# Antibody Fv against a pyruvate dehydrogenase acetyltransferase

The target is the dihydrolipoyllysine-residue acetyltransferase component of the pyruvate dehydrogenase complex from Bacillota, possibly a single domain of it.

Target (residues unprefixed): MPKHGLTMREGTVIKWLKKEGEEVKAGEEVVEIFTGKVNIMITAANEGILKKILVNEGCVAEVGTPIGIIEDIN

Starting Fv (heavy chain H:, light chain L:, each numbered sequentially): VH: QVQLVQSGGEVKKPGASVKVSCKASGYTDDRSLLSWVRQAPGQGLEWMGWILPLNGVTNYEQKFQGRVTMTTDTSTGTAYMELRSLTSDDTAVYYCARAKPVTRGKYSINVMDVWGQGTTVTVSS VL: DIQLTQSPDSLAVSLGERATINCKSSQSLLFELVNDNLLAWYQQKPGQPPKLLIYWASNRASGVPDRFSGSGSGTDFTLTISSLQAEDVAVYYCQQLLSSVSTFGGGTKVDIK

The two are predicted to dock like this:
Amino acid sequence: MPKHGLTMREGTVIKWLKKEGEEVKAGEEVVEIFTGKVNIMITAANEGILKKILVNEGCVAEVGTPIGIIEDIN
Amino acid sequence: QVQLVQSGGEVKKPGASVKVSCKASGYTDDRSLLSWVRQAPGQGLEWMGWILPLNGVTNYEQKFQGRVTMTTDTSTGTAYMELRSLTSDDTAVYYCARAKPVTRGKYSINVMDVWGQGTTVTVSS
Amino acid sequence: DIQLTQSPDSLAVSLGERATINCKSSQSLLFELVNDNLLAWYQQKPGQPPKLLIYWASNRASGVPDRFSGSGSGTDFTLTISSLQAEDVAVYYCQQLLSSVSTFGGGTKVDIK
């Protein structure tokens, strides 16, 4: 199954709305980040499973940092 | 309902520091920005900065860089703003305000929806 | 820094009449990713802290009467009170939220004529 990384805009991970192992639907909200200016809700591109959280809530990461892995169901 | 209660007014001499507290009642969300805004007598509102209690990240207005420190104590739900090297120009009412994210699409901006009652700081020689 | 200029500095309006307050930004406040503007309005009554009225330039905050409306885009914004009430006597401030360093306008005092 293909895996897709969620990538950070520079800032803080505010909240993961899904847990590791949880199914996600295409367009479903997964994680909220704060860029120092606005909050951004990151959604899943495809149906899959949130396989791993790489950057925990409260942690700061730079642009392009993978913050989580979604494994496609197909 | 969230209420923000601030510490009492203070009189300070030039060169001293002041530390204003802001305590949330019934509110423990460390993911909401807390902003500080001051207002000199007869003047408008002046934004000072914010702190994100979740991780302590701050952002200060340039004129306060080096003189201001914003902190939080999540165990008590209390935020603090310390302003150092006071001058008479720092005489003002100091407000804390909780940000509320308001959404458009996948983006939210942080507006100040709950305000403390204000703390008067008077700097006089 | 983004400068916000409010006009007029003060106005007096008869009860039941329209009050119009302008805010001009030195830079566009348009957030192109959502095609909406990063501007808020606050009301401050004498002896009270400010109160949020409008966000996203035109959205009323919860509990704000519908006689308050915001409009404008880019650099020019307006707060309108369609039928002034006695409790609307206050100073009104615009705030830009485009920059990570926010700023307020200088304020507009509204009184009853």

All structures and binding effects here are computed, not measured.

## CDR-H3 and the target's Asn39–Thr43 stretch

The first mutant, with H:Leu54Gly, H:Tyr107His, H:Ser108Arg and L:Leu98Trp, comes out far behind the starting design in the prediction. Originally, H:Leu54 in CDR-H2 rests against target Ile14 and Gly58, while in CDR-H3, H:Tyr107 covers Ile40 and H:Ser108 pairs backbones with Asn39. The mutant has no reliable pose, perhaps because it gives up hydrophobic surface in both loops.

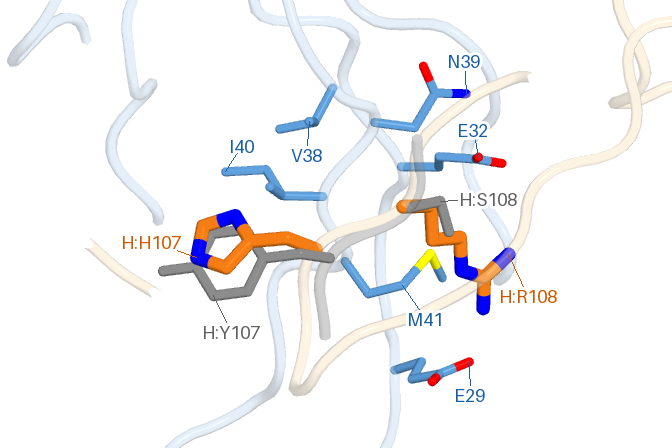
H:Ser108Arg and H:Tyr107His near Glu32, Asn39, Ile40 and Met41, with old side chains gray, new ones orange and target residues blue. Only one of the repeated predictions is pictured each time, with dashes for its possible hydrogen bonds; the description keeps to bonds found in a majority of the models.

H:Lys100Ala, H:Lys106Leu and L:Ser102Tyr together come out ahead in the prediction and are carried forward. H:Leu106 keeps the lysine's backbone hydrogen bond to Met41, but packs against Met41 and Thr43 instead of Ile40 and Met41. An uncharged side chain may suit this largely nonpolar strand, though its contribution is not isolated. L:Tyr102 in CDR-L3 grazes Lys37, and H:Ala100 makes no lasting contact.

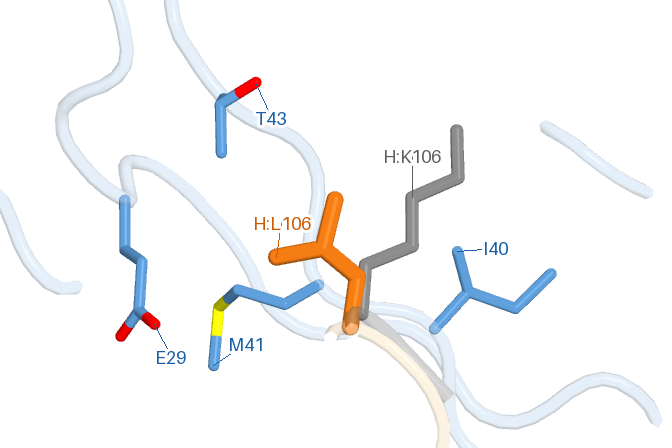
H:Lys106Leu beside target Glu29, Ile40, Met41 and Thr43.

With H:Arg31Gly, H:Leu106Tyr and H:Asn110Phe, the prediction falls far behind the best design so far, and no dependable pose emerges. Glycine cannot supply H:Arg31's packing on Ile14 or its salt bridge from CDR-H1, currently to Glu32. Nor can phenylalanine reproduce H:Asn110's side-chain hydrogen bond to Asn39.

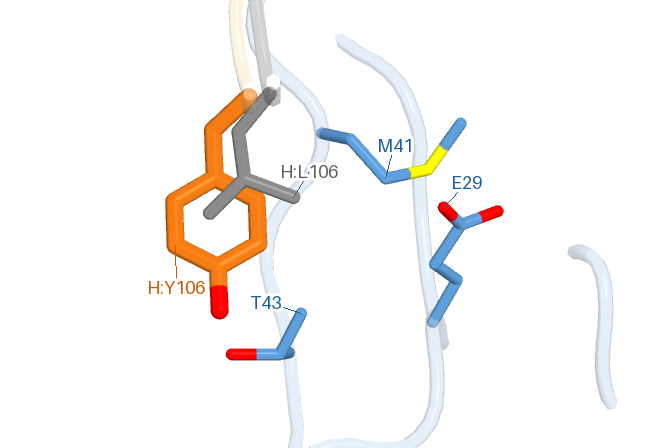
H:Leu106Tyr, laid onto the earlier pose, near target Glu29, Met41 and Thr43.

The mutant carrying H:Asp30Thr, H:Val57Lys, H:Asp113Ala and L:Asn59Thr comes out ahead in the prediction and becomes the best design so far. Only H:Lys57 in CDR-H2 reaches the target, brushing Thr12 where valine brushed Val60. Meanwhile H:Arg31 leaves Glu32 for its original salt bridge with Glu57 and hydrogen bond to the Ile14 backbone, and packs against Lys15, while CDR-H2 loses some packing. Removing the neighbouring negative charge at H:30 may free the arginine, but that is an inference.

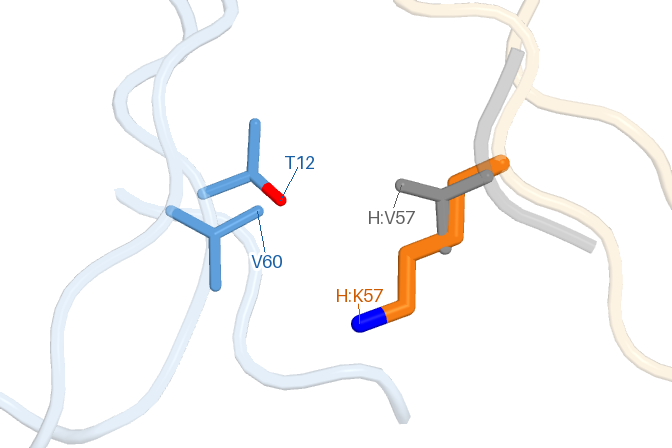
H:Val57Lys beside target Thr12 and Val60.

Combining H:Leu106Met, H:Asn110Ser, L:Ser99Gly and L:Tyr102Arg puts the prediction far behind. Methionine keeps the backbone bond but loses leucine's packing, and the shorter serine no longer hydrogen-bonds to Asn39. These losses seem to outweigh a new bond from L:Arg102 to the Lys37 backbone.

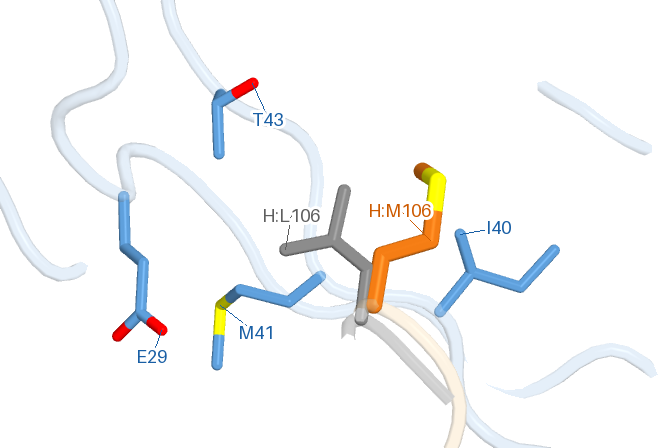
H:Leu106Met near target Ile40, Met41 and Thr43.

## CDR-H1 and the Ile14 patch

Next, H:Arg31Lys, H:Leu52Phe, H:Ser108Asn and L:Leu98Thr come out far behind in the prediction. Lysine retains the Glu57 salt bridge and Ile14 packing but loses the backbone hydrogen bond and the Lys15 contact, so positive charge alone may not replace arginine's broad, bond-donating tip. H:Phe52 adds packing on Thr12 and H:Asn108 a hydrogen bond to Glu32, so the contacts explain the drop only partly.

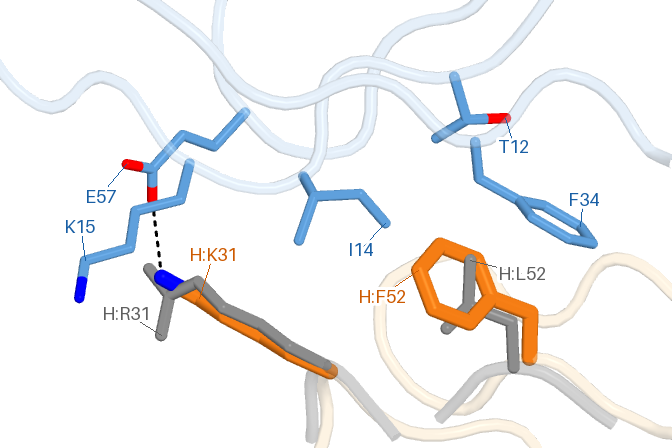
H:Arg31Lys and H:Leu52Phe near target Thr12, Ile14, Lys15 and Glu57.

The pair H:Arg31Trp and H:Asn55Thr also lands far behind in the prediction. Tryptophan still covers Ile14 and Lys15 but forms neither of arginine's polar bonds. In CDR-H2, threonine still touches Gly58 but loses asparagine's hydrogen bond to its backbone. Packing alone appears insufficient here.

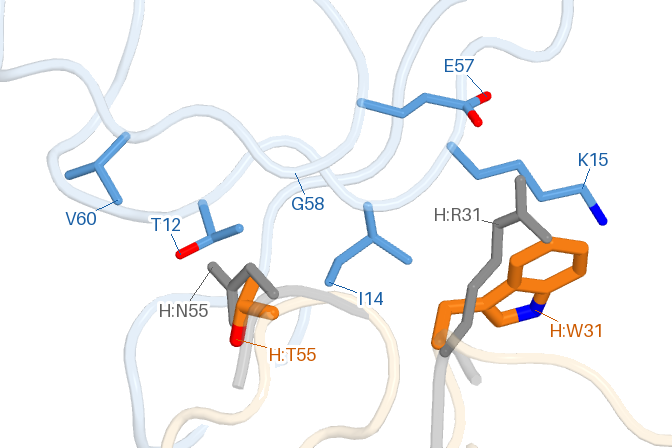
H:Arg31Trp and H:Asn55Thr near target Ile14, Lys15, Glu57 and Gly58.

## CDR-L3, the Gly36–Lys37 loop and the adjoining strand

A mutant with H:Ser32Leu, H:Leu106Lys, L:Leu98Tyr and L:Ser100Glu comes out about level in the prediction and is not kept. In CDR-L3, L:Tyr98 gains a backbone-mediated hydrogen bond with Lys37, and L:Glu100 settles against Gly36. H:Lys106 returns to Ile40 and Met41, while H:Arg31 loses its polar bonds and approaches the like-charged Lys15. Gains and losses may cancel.

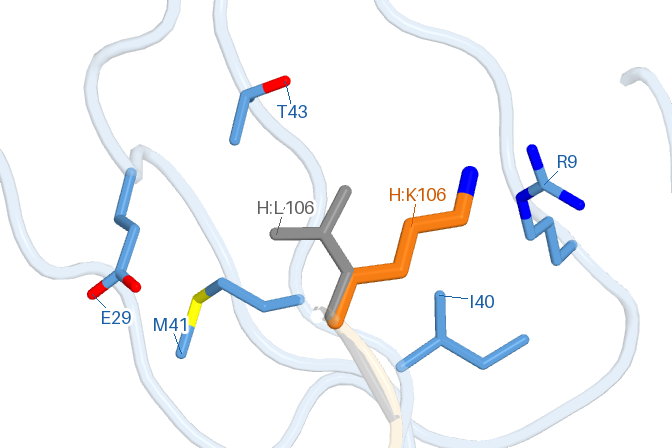
H:Leu106Lys near target Arg9, Ile40, Met41 and Thr43.

H:Leu33Met, L:Ser100Tyr and L:Tyr102Trp leave the prediction roughly level, and are not carried forward. Methionine in CDR-H1 packs against Phe34 as leucine does, suggesting either nonpolar chain fits. L:Tyr100 lies against Gly36 and Lys37, which serine only grazes, but L:Trp102 loses touch with the target.

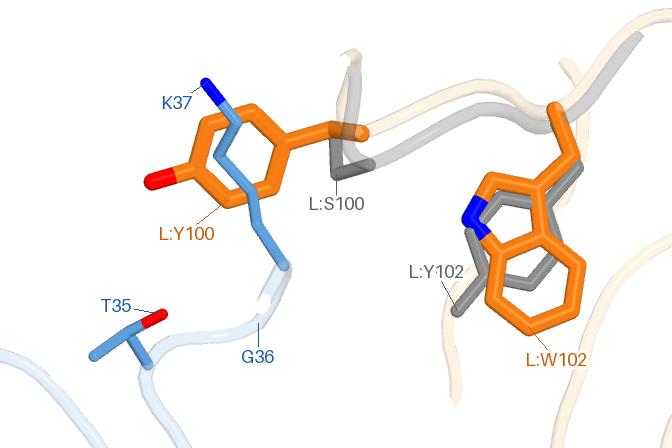
L:Ser100Tyr and L:Tyr102Trp near target Thr35, Gly36 and Lys37.

Reverting to starting residues with H:Lys57Val, H:Ala100Lys, H:Leu106Lys and H:Ala113Asp comes out behind in the prediction. H:Lys106 trades Thr43 for Ile40 and sits near the positive Arg9. Repulsion may contribute, but the same lysine appears in a level mutant above, so the other reversions may matter despite making little or no contact.

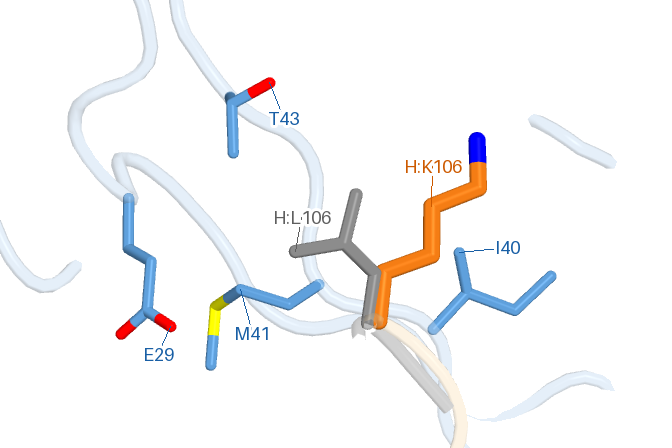
H:Leu106Lys near target Glu29, Ile40, Met41 and Thr43.

## CDR-H2 and the surface around Ile14 and Phe34

The prediction for H:Trp50Ile, H:Leu54Ile, H:Tyr107Arg and H:Asn110Val comes out far behind, without a trustworthy pose. The edits remove the aromatic rings that cover Phe34 and Ile40, along with the amide that bonds to Asn39. Any of these losses could be responsible.

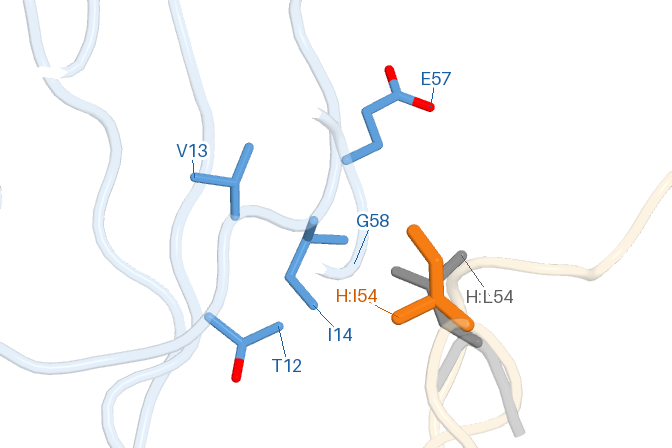
H:Leu54Ile near target Thr12, Ile14, Glu57 and Gly58.

H:Leu54Phe, H:Ala99Gly, L:Glu32Asp and L:Leu33Phe finish far behind in the prediction, and the pose is uncertain. Of the replaced residues, only H:Leu54 steadily contacts the target. Its site between Ile14 and Gly58 may demand leucine's shape, although the other edits could disturb CDR-H3 or CDR-L1.

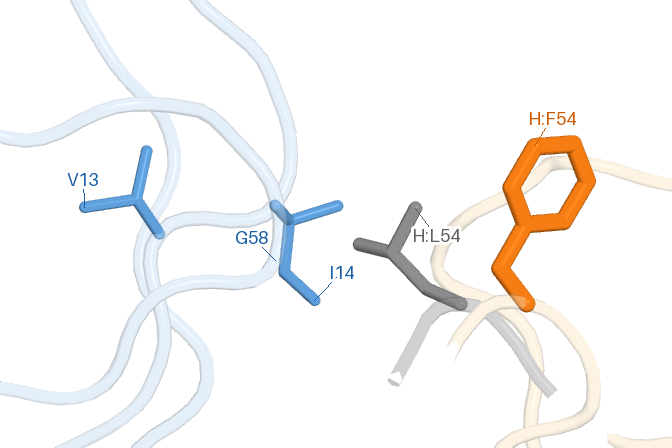
H:Leu54Phe, laid onto the earlier pose, near target Val13, Ile14 and Gly58.

With H:Arg31Leu, H:Leu54Arg, H:Ser108Gly and L:Ser100Gly, the mutant comes out far behind in the prediction and cannot be placed reliably. Leucine has no charge to pair with Glu57, and arginine brings one into a nonpolar contact. Glycine could also loosen the backbone that pairs with Asn39.

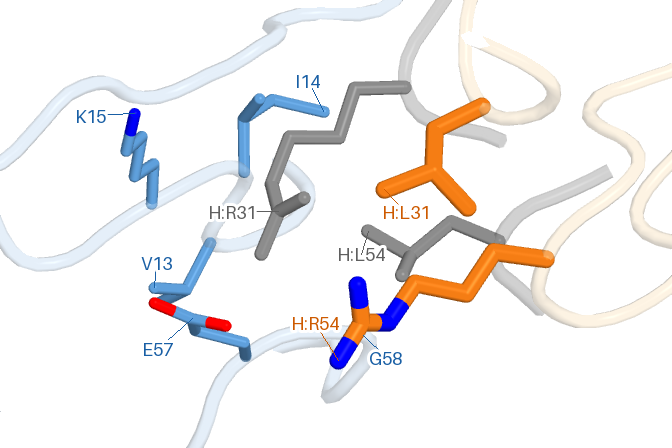
H:Leu54Arg and H:Arg31Leu, laid onto the earlier pose, near target Ile14, Lys15, Glu57 and Gly58.

Together, H:Leu52Ile and H:Lys57Phe fall far behind in the prediction, again with no clear pose. H:Leu52 packs against Ile14, and isoleucine, branching nearer the backbone, may fit poorly. Alternatively, a rigid ring may crowd Thr12, which H:Lys57 only skims.

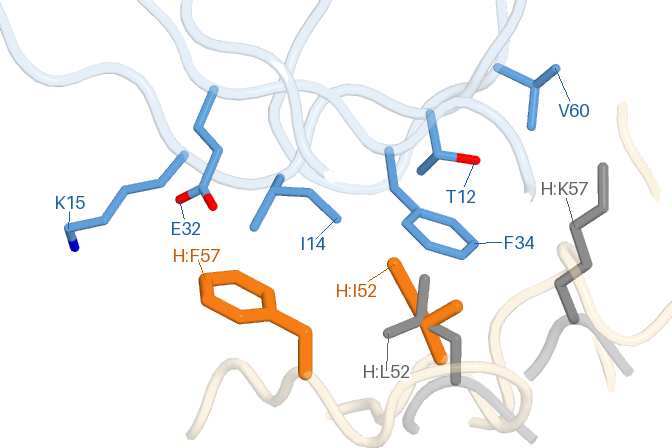
H:Leu52Ile and H:Lys57Phe near target Thr12, Ile14, Phe34 and Val60.

## CDR-H3 and the light-chain loops

For H:Pro101Thr with H:Leu106Gly, the prediction is far behind. Glycine keeps the backbone bond to Met41 but has no side chain to cover Met41 and Thr43. The pose shifts, and H:Thr101 grazes Glu32 and Asn39, where proline makes no lasting contact. Both edits probably make CDR-H3 more flexible.

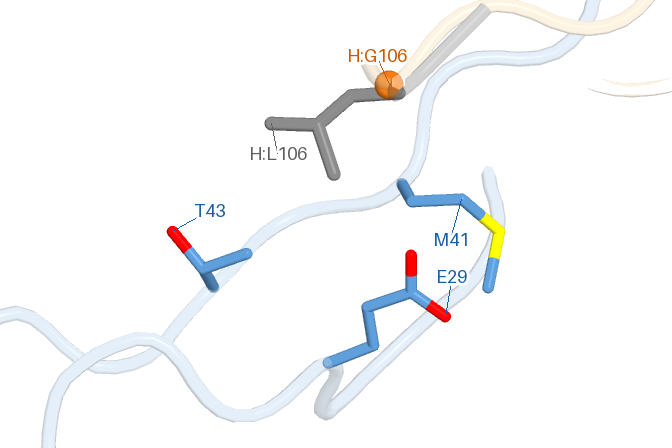
H:Leu106Gly near target Glu29, Met41 and Thr43.

L:Leu33Glu and L:Leu38Ala come out ahead in the prediction and are carried forward. Neither CDR-L1 position steadily touches the target, before or after. Yet H:Trp50 regains packing on Gly36, H:Leu52 regains Thr12, and L:Tyr102 hydrogen-bonds to the Lys37 backbone. The effect is presumably indirect, perhaps through how the loops settle together.

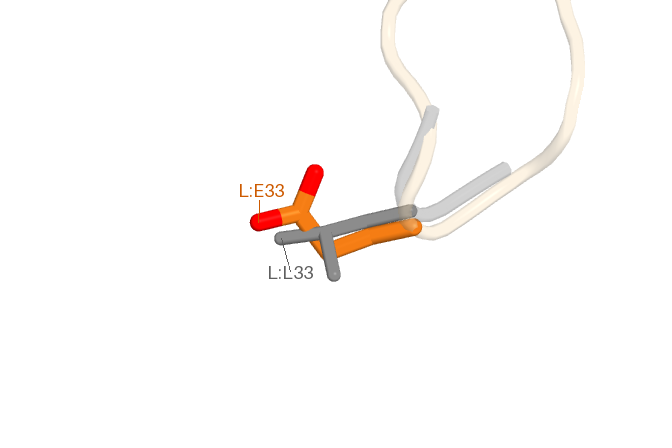
L:Leu33Glu, with no target residue close enough to be drawn.

Against this new best design so far, H:Leu54Val, H:Asn110Val, L:Ser99Met and L:Tyr102Leu come out far behind in the prediction, with no reliable pose. Valine may be too short to span Ile14 and Gly58, and the nonpolar replacements at H:110 and L:102 lack the groups to hydrogen-bond with Asn39 and Lys37.

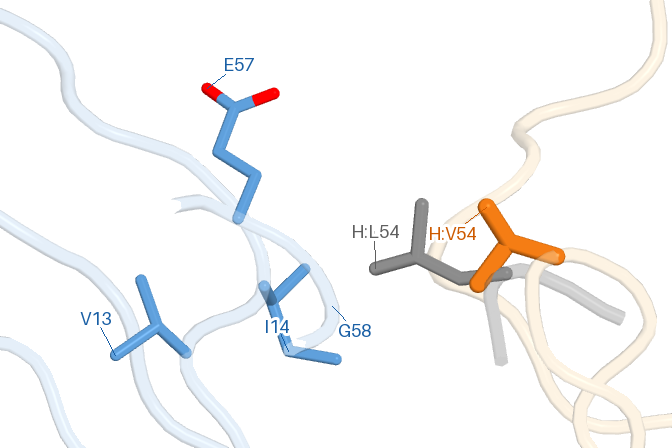
H:Leu54Val, laid onto the earlier pose, near target Ile14, Glu57 and Gly58.

## What this target wants

The best design overall carries H:Asp30Thr, H:Val57Lys, H:Lys100Ala, H:Lys106Leu, H:Asp113Ala, L:Leu33Glu, L:Leu38Ala, L:Asn59Thr and L:Ser102Tyr. It comes out far ahead of the start in the prediction, with a confidently modelled interface.

Final sequences: VH: QVQLVQSGGEVKKPGASVKVSCKASGYTDTRSLLSWVRQAPGQGLEWMGWILPLNGKTNYEQKFQGRVTMTTDTSTGTAYMELRSLTSDDTAVYYCARAAPVTRGLYSINVMAVWGQGTTVTVSS VL: DIQLTQSPDSLAVSLGERATINCKSSQSLLFEEVNDNALAWYQQKPGQPPKLLIYWASTRASGVPDRFSGSGSGTDFTLTISSLQAEDVAVYYCQQLLSSVYTFGGGTKVDIK

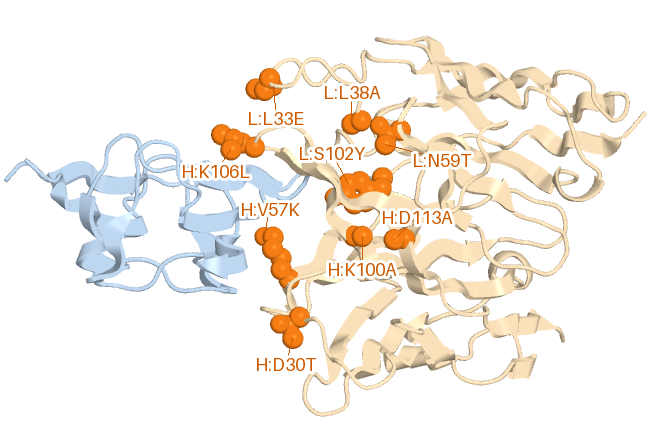
The final complex, with the target pale blue, the binder pale orange and side chains that differ from the start as orange spheres.

Every mutant combines edits, so preferences at individual positions are inferred. Around target Ile14, the predictions favor leucines at H:52 and H:54, arginine at H:31 to reach both Glu57 and the Ile14 backbone, and asparagine at H:55 for the Gly58 backbone. Over Phe34, they favor H:Trp50 with leucine or methionine at H:33.

Along Asn39–Thr43, the predictions favor backbone pairing through H:106 and H:Ser108, supported by H:Tyr107 on Ile40 and H:Asn110 on Asn39. Leucine is the retained choice at H:106, though lysine can be tolerated. CDR-L3 accepts more variety, with L:Tyr102 bonding to the Lys37 backbone in the best design.

The predictions favor keeping this core and varying its surroundings. Avoid reshaping the CDR-H2 leucines, replacing H:Arg31 or H:Asn110, or putting glycine into CDR-H3, since every mutant that does so comes out far behind in the prediction.